# Designing a minibinder against a DUF1064 protein

The surface this binder covers is mostly β-strands and loops, where aromatic and aliphatic side chains lie beside glycines and charged residues. It belongs to a DUF1064 domain-containing protein from Alphaproteobacteria, and the binder is a three-helix protein of 80 residues.

Target sequence: MTQQRMSAAEYRAGKSKIEKPRKFRNEPIVVDGRRYASKREAAYCEELIQLEKAGRIGGLELQKRFPLLGPTGEVICVYVADAAFFDHEQGRLRVIDVKGAPETEAFKLKRKMMRVLKGIEVEVVR

Starting binder: SEEEREARRAYREFRRARRRIRRNLRALRRSSLSREIKAGYAQWLLQRVEDLLVLYGQSPRTRRRILREARELEAEIRRV

Backbone model:
Amino acid sequence: MTQQRMSAAEYRAGKSKIEKPRKFRNEPIVVDGRRYASKREAAYCEELIQLEKAGRIGGLELQKRFPLLGPTGEVICVYVADAAFFDHEQGRLRVIDVKGAPETEAFKLKRKMMRVLKGIEVEVVR
Amino acid sequence: SEEEREARRAYREFRRARRRIRRNLRALRRSSLSREIKAGYAQWLLQRVEDLLVLYGQSPRTRRRILREARELEAEIRRV
């Protein structure tokens, strides 16, 4: 239900008390000492922090690095996810990328590599 | 040297990640999660140890130590 997840609880939980002056077009924000690239990313990730405290998810990592390897084991590139965690209710790993703008071709390729090489479907949250 | 500084940094990152994995493992053991969910979580942690070896275990200066510590951690995970 969009209003339960997208509009009310997620936005309230992610709302920042700390206002940050604009320095660049992307408007980075700081919440409780954590720096985010956007208000949208902050709102989502701050909600995840609360879910981990409540025991609903585990092993939460922000800005998690996933090495993507070639067939001989060399690192082709590293994908950096906005968040990764184990969802206790669904019993699976979830990897999240928060996007406010259309996906670039580079991101689409890394998302495909994550699926093909790691067996991980990256979830894009808008 | 620059290689020594890079090796020390990678080892610090590996040790930090190991501490986080051990914290998650303790919480998992105490939880009332089902056997199937715990097994899925453990597989994810094993995959993460492999990723840490790739990310941080490449310097010849620290590779032996990191590998030994990663094997130890994998054994801890498998006991869940």

All structures and outcomes here are computed, and none is measured.

At the start, the binder's second helix makes most of the interface. Its Y41 and W44 cover the patch around target G59 and F86, R48 lies between target E61 and K64, and D51, V54 and L55 gather around target P67. From the first helix, R20 pairs with target E61, while L33 reaches target H88 from a loop. Each candidate carries one or more swaps in the binder and is compared with the baseline, the best design so far.

1. What does Y41V do in the second helix? It ranks far lower than the starting design, which remains the baseline. The tyrosine rests against target G58 and F86 and hydrogen-bonds to the backbone of target G59. Valine is much shorter and has no hydroxyl, and the candidate has no reliable predicted placement, suggesting that this version of the binder depends on the tyrosine's contacts.

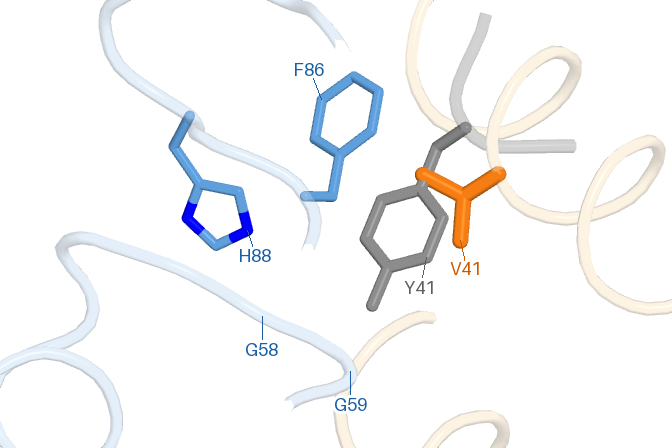
Y41V is shown with target G58, G59, F86 and H88, with the old side chain in gray, the new one in orange and the target residues in blue. Throughout, dashed lines are the polar contacts of just the one model drawn; the description keeps to bonds found in a majority of the models.

2. How does L55V fare, farther along the same helix? It scores far below the baseline and is dropped. Leucine lies against target R65 and P67, whereas the valine variant cannot be placed with confidence. One carbon shorter, valine may cover the proline ring and the arginine's aliphatic stem less well.

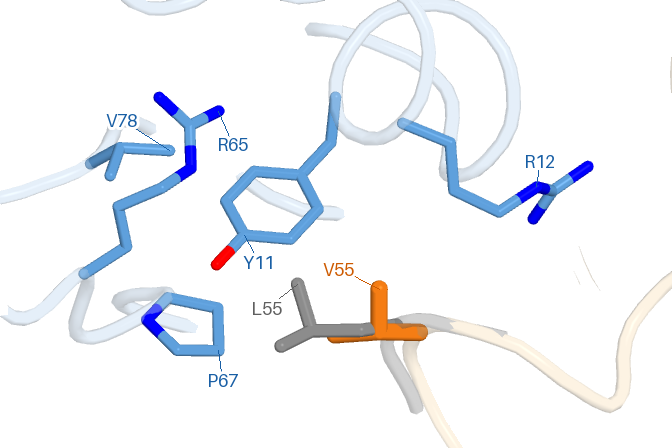
L55V is shown with target Y11, R12, R65, P67 and V78.

3. What follows from E76R, a charge reversal in the third helix? The candidate outperforms the baseline in silico and replaces it. Neither side chain makes steady contact with the target. Elsewhere, binder R48 stops pressing against target K64, separating two positive charges. That may help, although the contacts do not show how a distant swap brings it about.

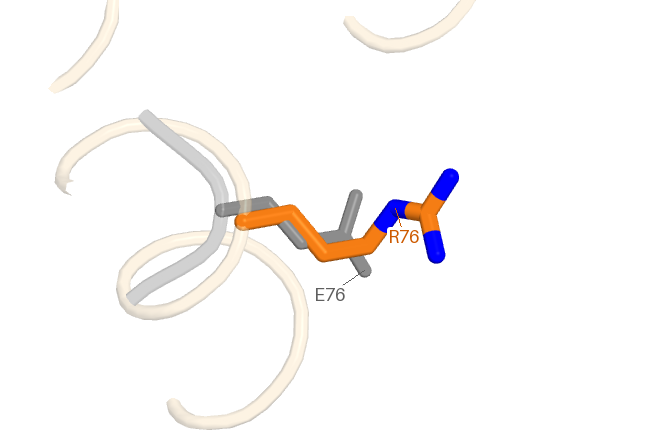
E76R is shown with no target residue close enough to draw.

4. And the same reversal at the start of the first helix, E2R? This one is inferior by the score and is not kept. Position 2 has no lasting target contact before or after. Binder R20 gains a salt bridge to target E61 relative to the baseline, but binder R48 loses its packing on E61 and again approaches target K64. The renewed repulsion is a possible, indirect explanation.

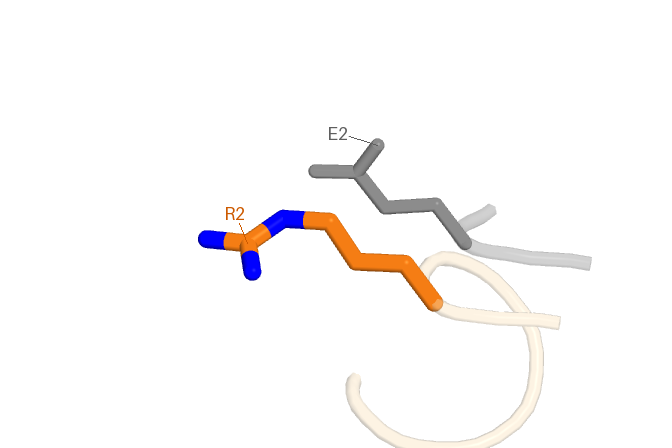
E2R is shown with no target residue near enough to include.

5. How does Y41I compare with the baseline? It underperforms by a wide margin in silico, so tyrosine stays. Here the tyrosine touches target G58, F86 and H88 and retains its hydrogen bond to G59. Isoleucine yields no dependable pose, so a hydrophobic side chain slightly larger than valine seems insufficient in this background.

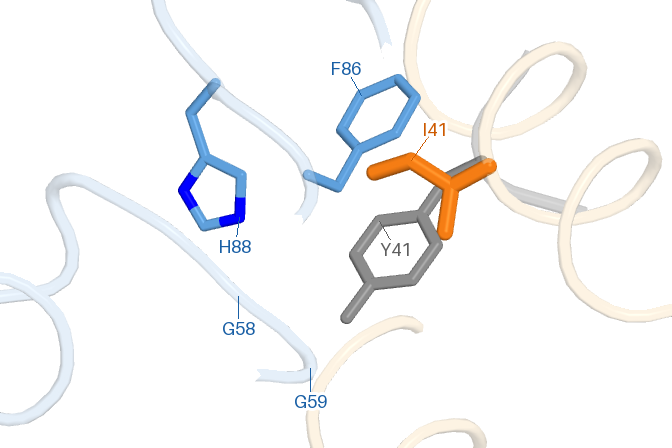
Y41I is laid onto the earlier design's pose beside target G58, G59, F86 and H88.

6. What happens with L33V, in the loop before the second helix? The swap is predicted to destabilize the complex greatly and is discarded. Valine still touches target H88, as leucine does, but the binder shifts. Its W44 loses contact with target G59 and F85, and its R48 nears target K64, although R20 gains the salt bridge to target E61. The cost seems to lie in this wider rearrangement.

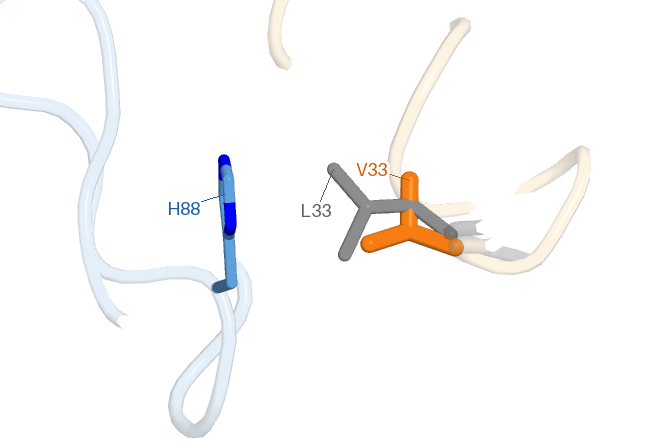
L33V is shown beside target H88, with the old binder laid onto the candidate's pose.

7. What about L55I, which exchanges leucine for its isomer? It ranks far lower, and the baseline stands. Leucine's fit against target R65 and P67 gives way to an uncertain binding mode. Isoleucine branches closer to the backbone and is less favorable in a helix, which may be more than this version of the interface can absorb.

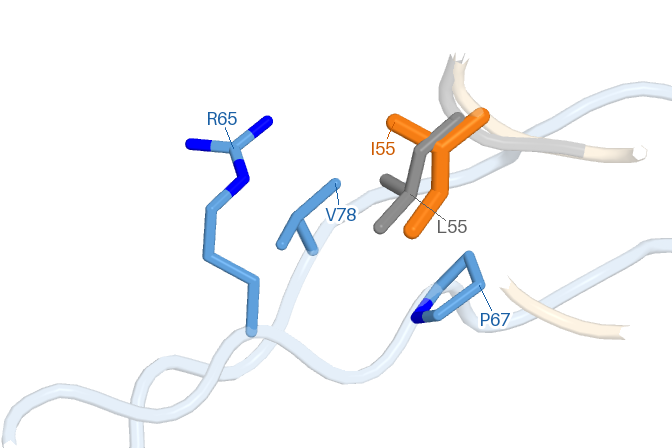
L55I is laid onto the earlier design's pose beside target R65, P67 and V78.

8. How do three swaps across the first two helices, R18M/R48L/L55I, behave together? They score far above the baseline, and all are carried forward. Position 18 makes no steady target contact as either residue. L48 gives up arginine's salt bridge to target E61 but lies against both E61 and K64, plausibly using their aliphatic stems without bringing a positive charge near the lysine. I55 now holds leucine's contacts with target R65 and P67. Binder R20 gains the salt bridge to E61, Y41 gains contact with target G59, and W44 trades packing on G59 for a hydrogen bond to its backbone. R48L is a tempting explanation, but no candidate isolates it. What is clear is that L55I, costly alone, is tolerated in this company.

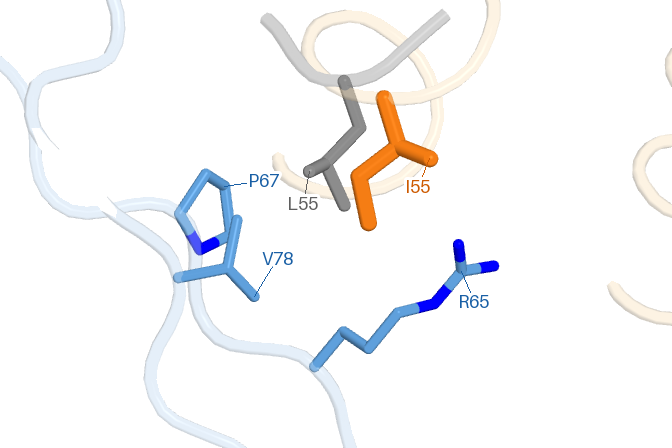
L55I is shown with target R65, P67 and V78.

9. Where does A17G/Y41V land, with a smaller residue in each of the first two helices? It is superior by the score and becomes the baseline. Neither alanine nor glycine at 17 steadily touches the target. V41 keeps only target F86, giving up tyrosine's contacts with G58, G59 and H88, including the hydrogen bond. One turn away, binder I37 now settles against F86 and H88, perhaps compensating for the missing ring. Binder W44 regains packing on target G59 and leaves F85, and binder Y56 loses a hydrogen bond to target R65. Since Y41V alone fares badly in the starting design, its effect appears to depend on A17G, the earlier swaps, or both.

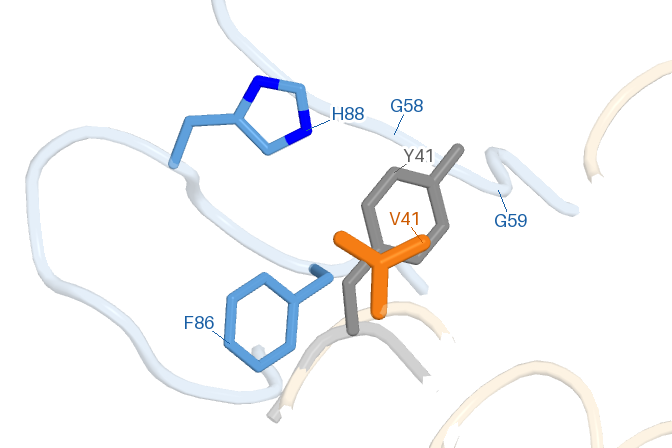
Y41V is shown with target G58, G59, F86 and H88.

10. What does R20G/L33V/L48I bring? It is predicted to destabilize the complex severely and is set aside. In the baseline, R20 pairs with target E61, L33 touches target H88, and L48 covers target E61 and K64. The candidate finds no convincing placement. Glycine removes the charge, and the other swaps put β-branched residues in place of leucines, but their shares of the loss cannot be separated.

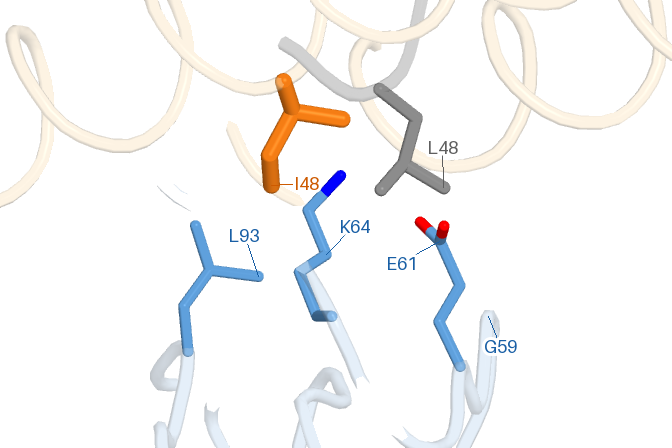
L48I is shown with target G59, E61, K64 and L93.

11. How does the second helix take I55Q? The candidate scores far below the baseline, so isoleucine remains. Isoleucine offers target R65 and P67 a nonpolar surface, while glutamine brings a flexible polar amide and leaves the pose unresolved. A proline ring offers that amide no hydrogen-bond partner, which may explain the preference.

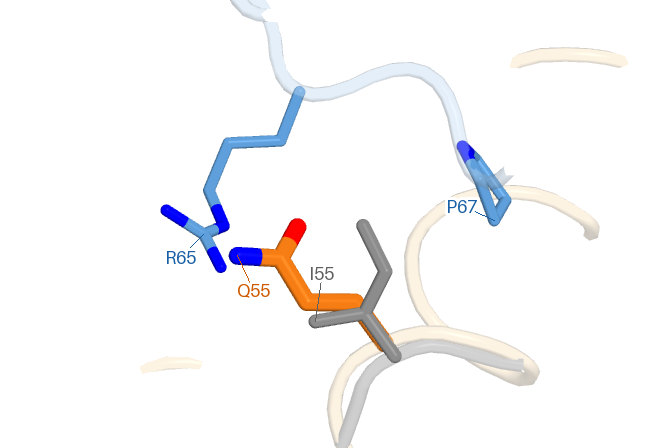
I55Q is laid onto the earlier design's pose beside target R65 and P67.

12. What comes of R20Y/L33M/V54K, spanning two helices and the loop between them? It is far inferior by the score and is rejected. The original residues meet target E61, H88 and P67, respectively, but the new complex is too uncertain to assign contacts. Tyrosine cannot form arginine's salt bridge, methionine is more flexible than leucine, and lysine adds charge at a nonpolar contact. Any of these could contribute.

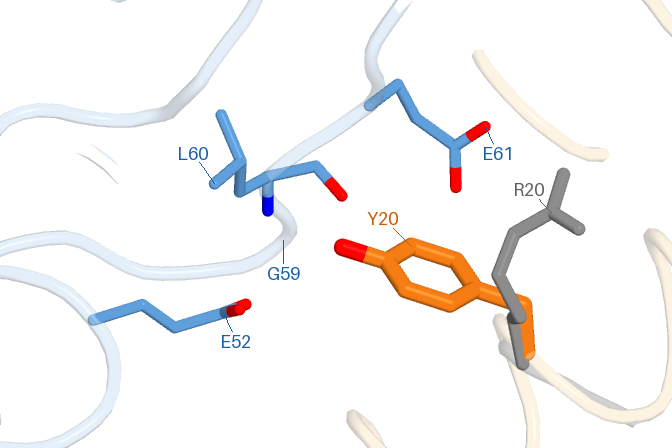
R20Y is laid onto the earlier design's pose beside target E52, G59, L60 and E61.

13. What is the effect of D51Y, an aromatic swap in the second helix? It ranks far lower, and aspartate is retained. D51 forms a salt bridge with target K64 and sits against target P67. With tyrosine, no trustworthy pose emerges, possibly because the charge pair is gone, the ring is too bulky, or both.

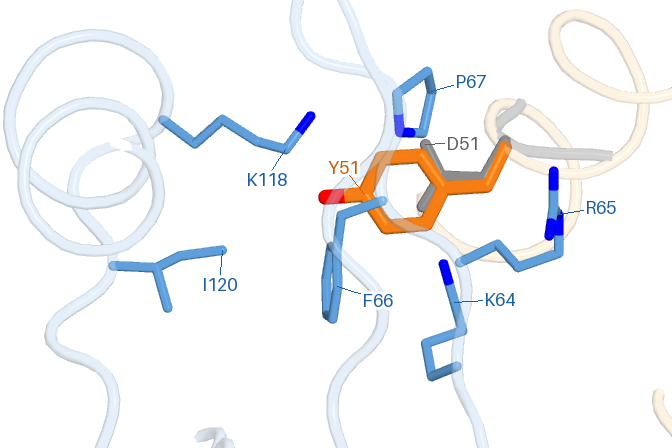
D51Y is laid onto the earlier design's pose beside target K64, R65, F66, P67, K118 and I120.

14. How does R20H/G40N do, with one swap in each of the first two helices? It underperforms heavily in silico and is not adopted. The binder's placement becomes uncertain. Histidine, shorter and mostly neutral, is unlikely to reproduce R20's salt bridge to target E61. Binder G40 only grazes target F86, yet an asparagine there might crowd the ring. Neither swap is tested alone.

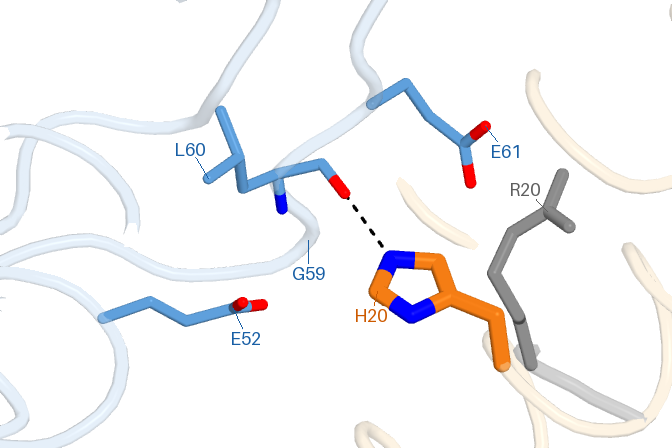
R20H is shown with target E52, G59, L60 and E61.

15. And I37T, early in the second helix? The swap is predicted to destabilize the complex sharply, leaving the baseline in place. Isoleucine covers target F86 and H88, while the threonine variant lacks a reliable pose. Threonine is also β-branched but is smaller and polar, supporting the idea that I37's hydrophobic bulk matters once binder Y41 is gone.

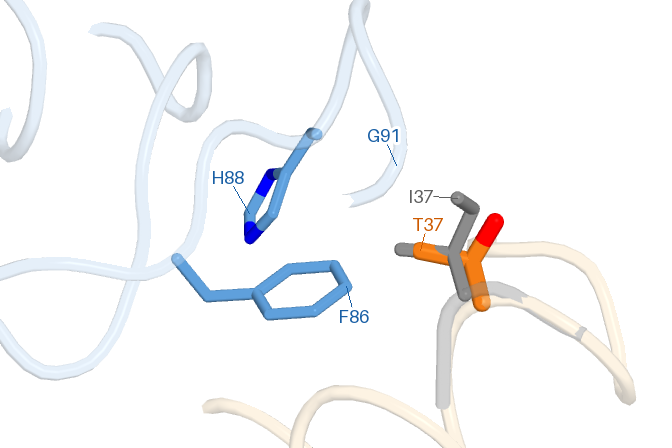
I37T is laid onto the earlier design's pose beside target F86, H88 and G91.

16. Where does R20Q/L48M/D51N rank? Far lower than the baseline, so none of its swaps is kept. Neutral amides replace the salt-bridge partners of target E61 and K64, and flexible methionine replaces the leucine that touches both. The prediction settles on no clear arrangement. Lost charge pairing is a plausible cause, though L48M may also contribute.

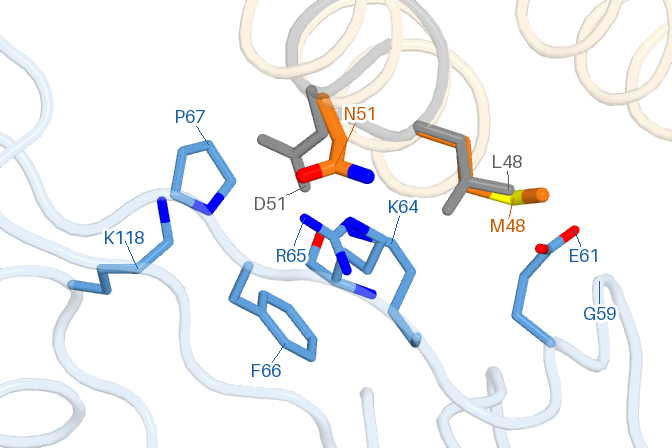
L48M/D51N is laid onto the earlier design's pose beside target G59, E61, K64, R65, F66, P67 and K118.

The best design overall is candidate 9, which carries A17G/R18M/Y41V/R48L/L55I/E76R. It ranks far higher than the start, and its interface is predicted with confidence.

Final binder: SEEEREARRAYREFRRGMRRIRRNLRALRRSSLSREIKAGVAQWLLQLVEDLLVIYGQSPRTRRRILREARELEARIRRV

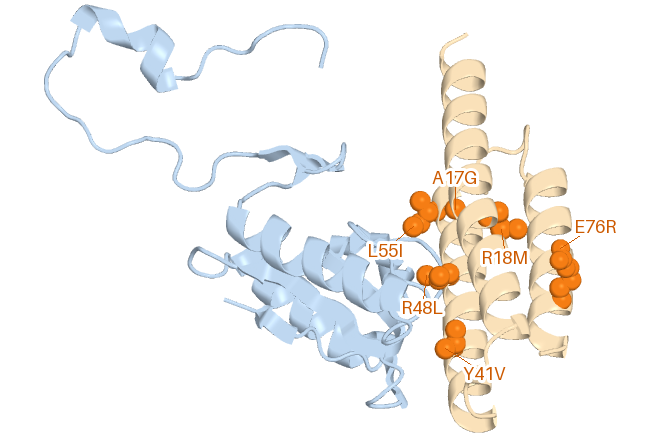
The whole final complex is shown with the target in pale blue, the binder in pale orange and the side chains that differ from the start as orange spheres.

Against this target, the predictions favor a helix with a mostly hydrophobic face. Binder W44 lies against target G59, F66, A84, F86 and L93 and hydrogen-bonds to the G59 backbone, so it looks like the anchor, although no swap tests it. Nearby, binder L33, I37 and V41 cover target F86 and H88 with aliphatic side chains. Farther along, binder L48 spans target E61 and K64, V54 and I55 meet target P67, and I55 also reaches R65. Two charges complete the interface, with arginine at binder position 20 facing target E61 and aspartate at 51 facing target K64.

The predictions disfavor threonine at binder position 37, glutamine or valine at 55, valine at 33, and every candidate that removes R20 or D51, though R20 is only changed alongside other residues. They also hint against placing a positive charge beside target K64. At positions 41 and 55 the preference depends on the rest of the binder: V41 and I55 each score far below the baseline when tried alone in earlier designs, yet both belong to the highest-ranked one.